Client: A phenylalanine in the target's last helix sits amid a cluster of binder side chains, and I want to understand the site around it. The target is a DNA alkylation repair protein from Dysgonomonas.

Its sequence is: MQEEIIRDIRKRCRMAMNGIASASMRGYGLNYKLNFGVSIQKIKEIAARYGSDRDLAEVLWLDGTRELKILATLLYPIDLFTIETANRWVAQIPNQEIREQICVNLFQTTDFADNIGIEWINSEDENVRSTGYWLIVRRLLTKAFNRTIQLDTFQYIWEDISSENTSLRNAANLFLKNAGKVTPQLADQILEKVIIFKDSENPIKKEIYDSLSFEFEFFYGH

The starting design, an 88-residue minibinder, is: MTQDQRELAAAAEKAEAVIKKYKKRYPKDIKYGLMLIKNVKPNGYDLHSLIYFVEVLIKQLAKEPTEEDLKNIAELEVILEELKKHAH

Consultant: Every structure and outcome here reflects a computer model's view of the interface, and none is a laboratory measurement. Your residue is the target's Phe218, surrounded by the binder's Asp29 and Tyr32 from helix 2 and Tyr52, Phe53 and Val56 from helix 3. The loop between those helices reaches the target's Trp134 and Lys177. Each step is compared with the best design so far, called the template.

Client: What comes of changing the binder's histidine 86 to phenylalanine and alanine 87 to valine?

Consultant: The modelled interaction gets much stronger, and both changes enter the template. Position 86 is in helix 4 and position 87 in the tail beyond it. Both become more hydrophobic, but neither keeps a contact with the target before or after, so their contacts do not explain the gain or show which change matters.

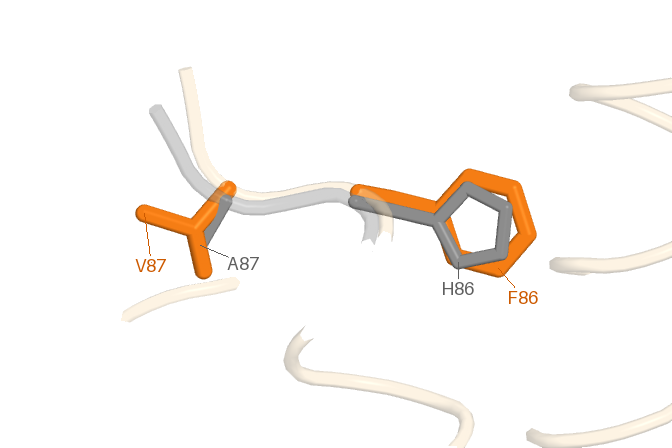
Histidine 86 to phenylalanine and alanine 87 to valine, with old side chains gray and new ones orange; target residues, blue in close-ups, are too distant to appear here. In every panel, a dashed line is a polar contact in that particular model; some don't hold up in repeat predictions, and the text doesn't count them.

Client: How about tyrosine 32 to arginine with methionine 35 to glutamine?

Consultant: That is predicted to weaken binding greatly, so the template stays. In helix 2, Tyr32 lies against the target's Phe214, Glu215 and Phe218 and hydrogen bonds to Glu215, while Met35 rests on Ser211 and Phe214. The variant cannot be placed reliably on the target. Arginine could in principle pair with Glu215, but flexible polar side chains probably cover these aromatic rings poorly.

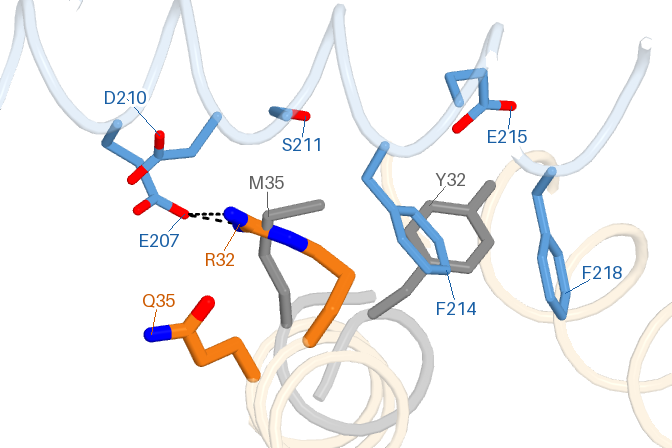
Tyrosine 32 to arginine and methionine 35 to glutamine, with the target's Ser211, Phe214, Glu215 and Phe218.

Client: And aspartate 46 to glutamine, together with phenylalanine 53 to leucine?

Consultant: The pair is computed to be strongly unfavorable and is dropped. The binder's loop residue Asp46 forms a salt bridge with the target's Lys177, and Phe53 leans on Phe218. Glutamine gives up the charge and leucine the aromatic ring. No dependable binding arrangement emerges, and either loss could be responsible.

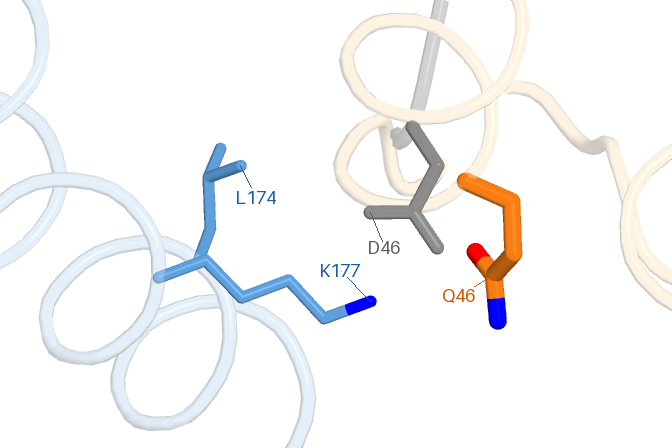
Aspartate 46 to glutamine, with the target's Leu174 and Lys177.

Client: What does tyrosine 32 to methionine do alongside histidine 48 to aspartate?

Consultant: It is expected to hurt badly, and neither change is kept. Methionine lacks the ring and hydroxyl that Tyr32 offers the target's last helix. His48, in helix 3, touches the target's Leu141, a nonpolar neighbor that probably suits a carboxylate poorly. The variant's position is too uncertain to describe new contacts.

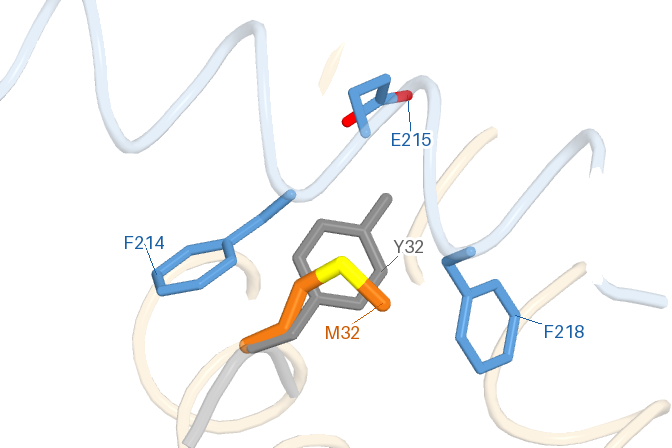
Tyrosine 32 to methionine, laid onto the template's pose beside the target's Phe214, Glu215 and Phe218.

Client: Suppose the step is glutamine 5 to tyrosine plus tyrosine 52 to methionine.

Consultant: The modelled interaction gets weaker, and the template stands. Position 5, in helix 1, has no lasting target contact in either design. Tyr52 spans the target's Phe218 and Phe219, whereas Met52 reaches only Phe218. Elsewhere, the binder's Tyr45 gains a hydrogen bond to the backbone of Asn170, but its Met1 loses a backbone hydrogen bond to Ser24 and its Lys28 stops resting against Glu217. Uncovering Phe219 is a plausible cause, though this step does not isolate it.

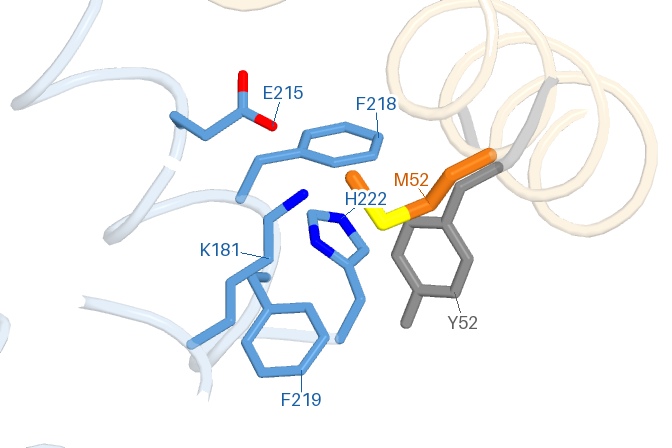
Tyrosine 52 to methionine, with the target's Phe218, Phe219 and His222.

Client: What about phenylalanine 53 to methionine alone?

Consultant: That change is computed to be highly unfavorable and is left out. Met53 still meets the target's Phe218, but the binder shifts. Its Thr2, Lys28 and His88 lose their packing against the target's Met25, Glu217 and Val104, respectively. I infer that the shape of the phenyl ring helps seat the whole binder, which a flexible hydrophobic chain does less well.

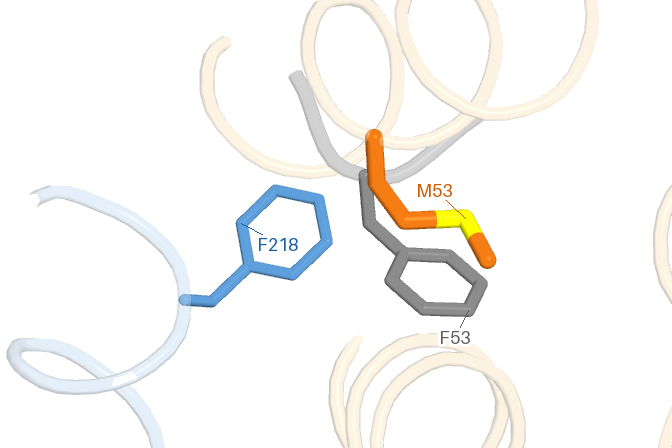
Phenylalanine 53 to methionine, beside the target's Phe218.

Client: How do aspartate 29 to histidine and tyrosine 32 to phenylalanine fare?

Consultant: Together they are predicted to weaken binding sharply, so neither carries forward. Both original residues border the target's Phe218, and the variant finds no convincing placement. Phenylalanine keeps the ring at position 32 but cannot hydrogen bond to the target's Glu215, while histidine alters both bulk and charge at position 29. Either could disturb the fit.

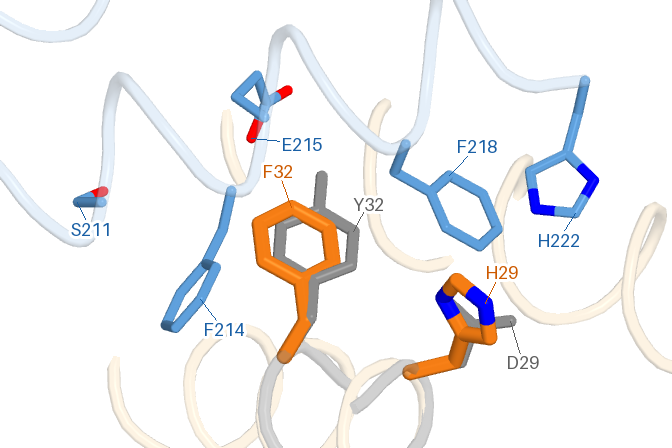
Aspartate 29 to histidine and tyrosine 32 to phenylalanine, laid onto the template's pose near the target's Phe214, Glu215, Phe218 and His222.

Client: And tyrosine 45 to aspartate with phenylalanine 53 to tyrosine?

Consultant: These are expected to hurt a great deal, leaving the template as it is. The binder's Tyr45 lies against the target's Trp134 and Asn170; Asp45 instead touches Leu174 and forms a salt bridge with Lys177. Tyr53 keeps the contact with Phe218. The new salt bridge may not repay the lost aromatic packing, or the added hydroxyl at position 53 may be poorly accommodated.

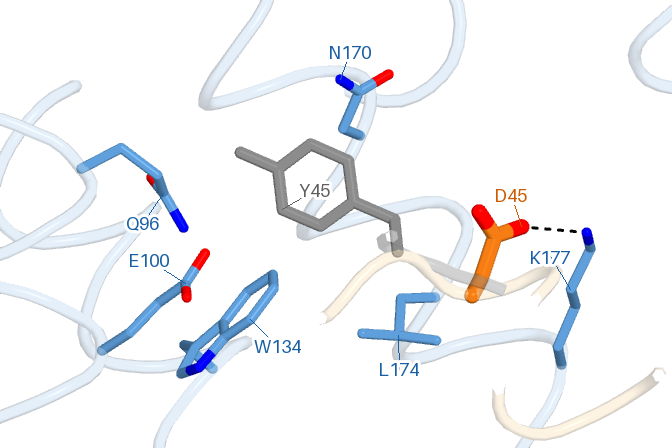
Tyrosine 45 to aspartate, with the target's Trp134, Asn170, Leu174 and Lys177.

Client: What if tyrosine 32 to phenylalanine comes with aspartate 46 to leucine?

Consultant: The modelled interaction gets far weaker, and the pair is set aside. The changes remove the hydroxyl that bonds to the target's Glu215 and the carboxylate that pairs with its Lys177, and the binder's location becomes uncertain. Such polar pairings probably help fix its orientation, although their separate contributions remain unknown.

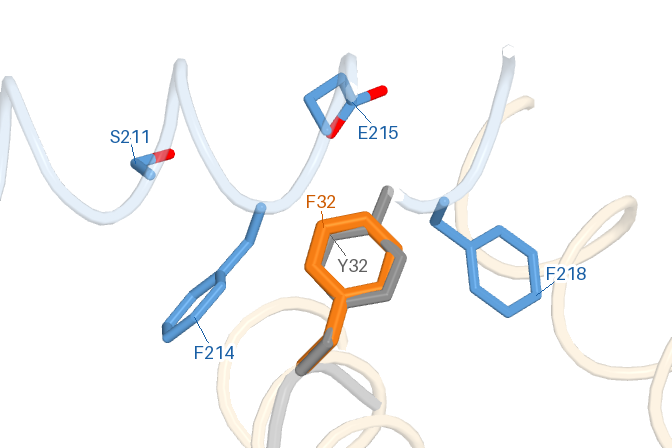
Tyrosine 32 to phenylalanine, laid onto the template's pose by the target's Ser211, Phe214, Glu215 and Phe218.

Client: Take methionine 1 to tyrosine and aspartate 46 to tryptophan.

Consultant: That step is computed to be very unfavorable and is not adopted. At the binder's N-terminus, Tyr1 keeps a backbone hydrogen bond to the target's Ser24 and adds packing against Tyr28, but loses Met1's bond to the Ser24 backbone. Trp46 lies against Lys177 without balancing its charge as aspartate does. The binder's His88 also loses its backbone hydrogen bond to Arg138. Extra aromatic surface seems a poor trade for these polar links.

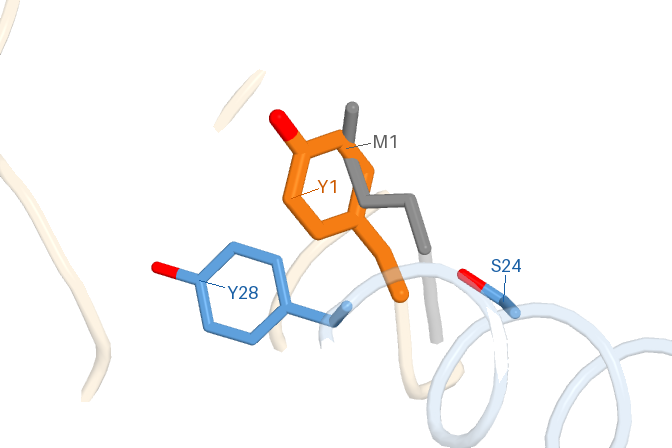
Methionine 1 to tyrosine, with the target's Ser24 and Tyr28.

Client: What happens with just tyrosine 52 to isoleucine?

Consultant: It is predicted to weaken binding severely, so Tyr52 stays. The tyrosine extends across the target's Phe218 and Phe219, while the isoleucine variant has no trustworthy fit. A short, branched side chain probably cannot span those rings, which agrees with methionine's incomplete coverage at the same position.

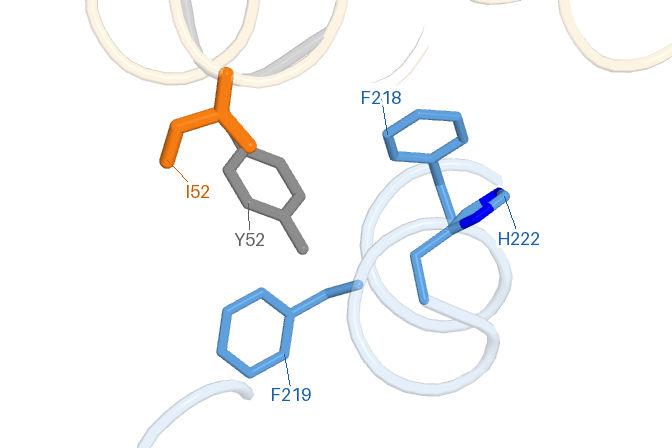
Tyrosine 52 to isoleucine, laid onto the template's pose with the target's Phe218, Phe219 and His222.

Client: And proline 42 to aspartate?

Consultant: This change is expected to help, and Asp42 joins Phe86 and Val87 in the template. Neither residue at this position, late in helix 2, holds a contact with the target, but the binder's Lys28 gains packing against the target's Phe214. Proline restricts the backbone and lacks an amide hydrogen, so replacing it may let the helix settle differently. That explanation is indirect and tentative.

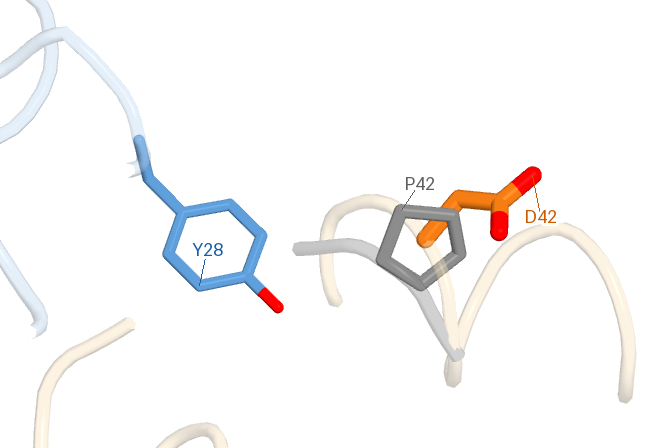
Proline 42 to aspartate, with the target's Tyr28.

Client: How does alanine 17 to lysine compare?

Consultant: The modelled interaction is essentially unchanged, and the template keeps alanine. Neither side chain engages the target from this spot in helix 1, so the added charge presumably has nothing across the interface to act on.

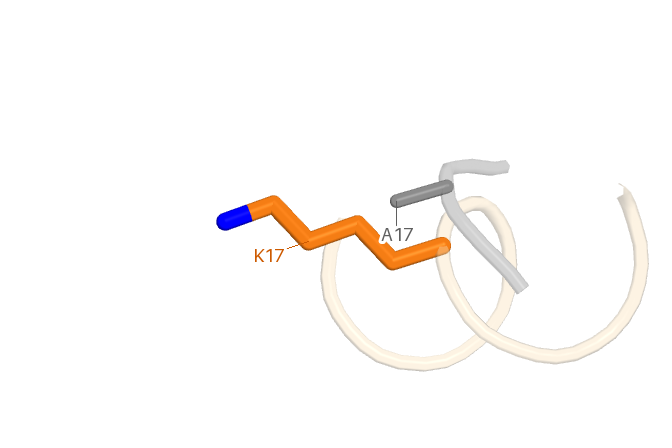
Alanine 17 to lysine, with no target residue near enough to draw.

Client: What about asparagine 43 to serine?

Consultant: It is computed to be about neutral and is not carried forward. At the end of helix 2, asparagine and serine alike only graze the target's Asn170. Exchanging small polar residues at such a marginal contact appears to matter little.

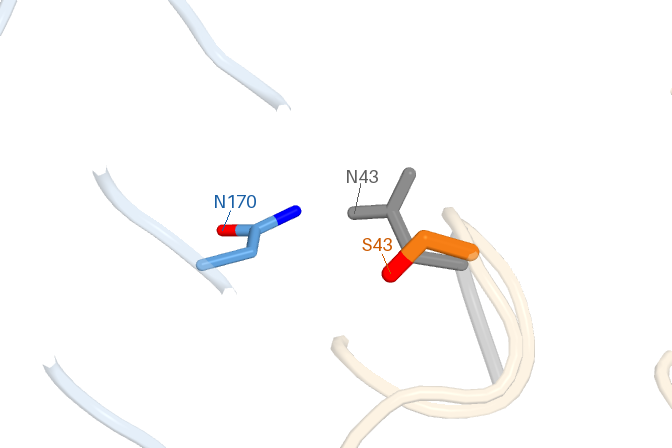
Asparagine 43 to serine, beside the target's Asn170.

Client: And valine 56 to leucine?

Consultant: The modelled interaction gets much weaker, so valine remains. Both side chains reach from helix 3 to the target's Phe218 and His222, but with leucine the binder's Lys28 loses its packing against Glu217. The contacts hardly explain so large an effect; perhaps the longer side chain crowds a snug spot.

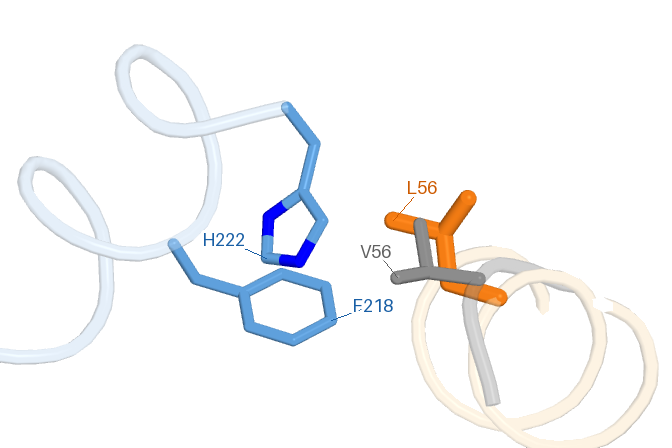
Valine 56 to leucine, with the target's Phe218 and His222.

Client: What does tyrosine 52 to isoleucine do now that the template carries Asp42?

Consultant: Again it is expected to hurt greatly, and it is discarded. Here Tyr52 covers the target's Phe218 and Phe219 and hydrogen bonds to the backbone of His222. Ile52 merely brushes Lys181 and Phe218, supporting the inference that this position needs tyrosine's reach and perhaps its hydroxyl.

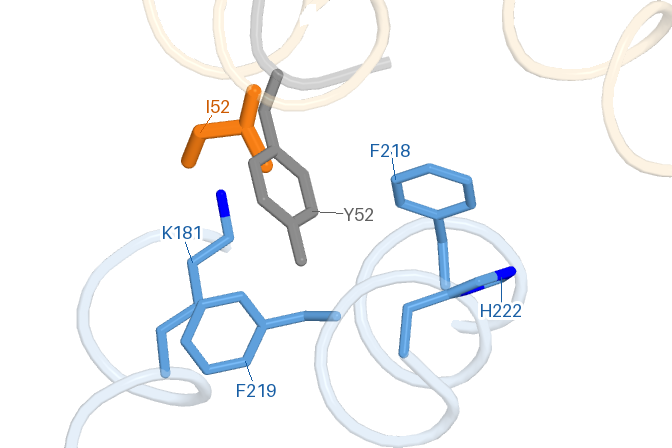
Tyrosine 52 to isoleucine, with the target's Lys181, Phe218, Phe219 and His222.

Client: Which design comes out best overall?

Consultant: The one combining histidine 86 to phenylalanine, alanine 87 to valine and proline 42 to aspartate. Its interface is modelled with confidence, and its predicted binding is far stronger than the starting design's.

Its sequence is: MTQDQRELAAAAEKAEAVIKKYKKRYPKDIKYGLMLIKNVKDNGYDLHSLIYFVEVLIKQLAKEPTEEDLKNIAELEVILEELKKFVH

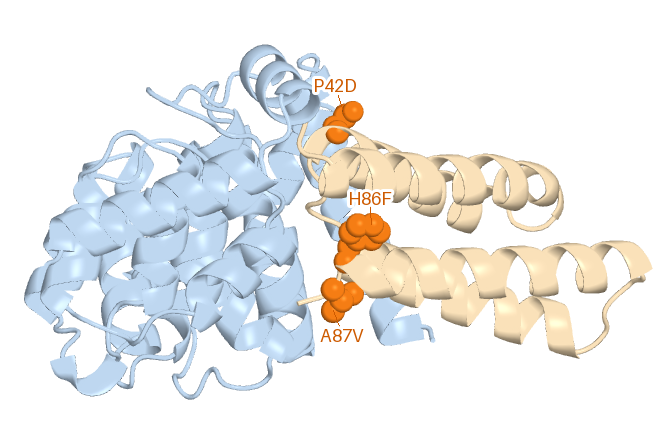
The whole final complex, with the target pale blue, the binder pale orange and side chains that differ from the start as orange spheres.

Client: So what does this target want from a binder?

Consultant: The predictions favor a closely fitted, largely aromatic surface around the target's Phe218. Single changes give the clearest support: the binder does best with tyrosine at 52 to reach Phe219 as well, phenylalanine at 53 and compact valine at 56. Paired changes suggest, less directly, keeping Tyr32 for the target's Phe214 and Glu215, Tyr45 for its Trp134, and negatively charged Asp46 for its Lys177, even with the like charge of Glu215 nearby. In the final model, the binder's Lys28 also pairs with Glu217, and its Ser49 hydrogen bonds to Lys181 and Glu215.

The computed gains come from positions without lasting target contacts, though not every such change helps. The predictions therefore favor exploring outside the contact surface, while avoiding aliphatic replacements for the central rings, extra bulk at 56 and the loss of polar partners for the target's Glu215 and Lys177.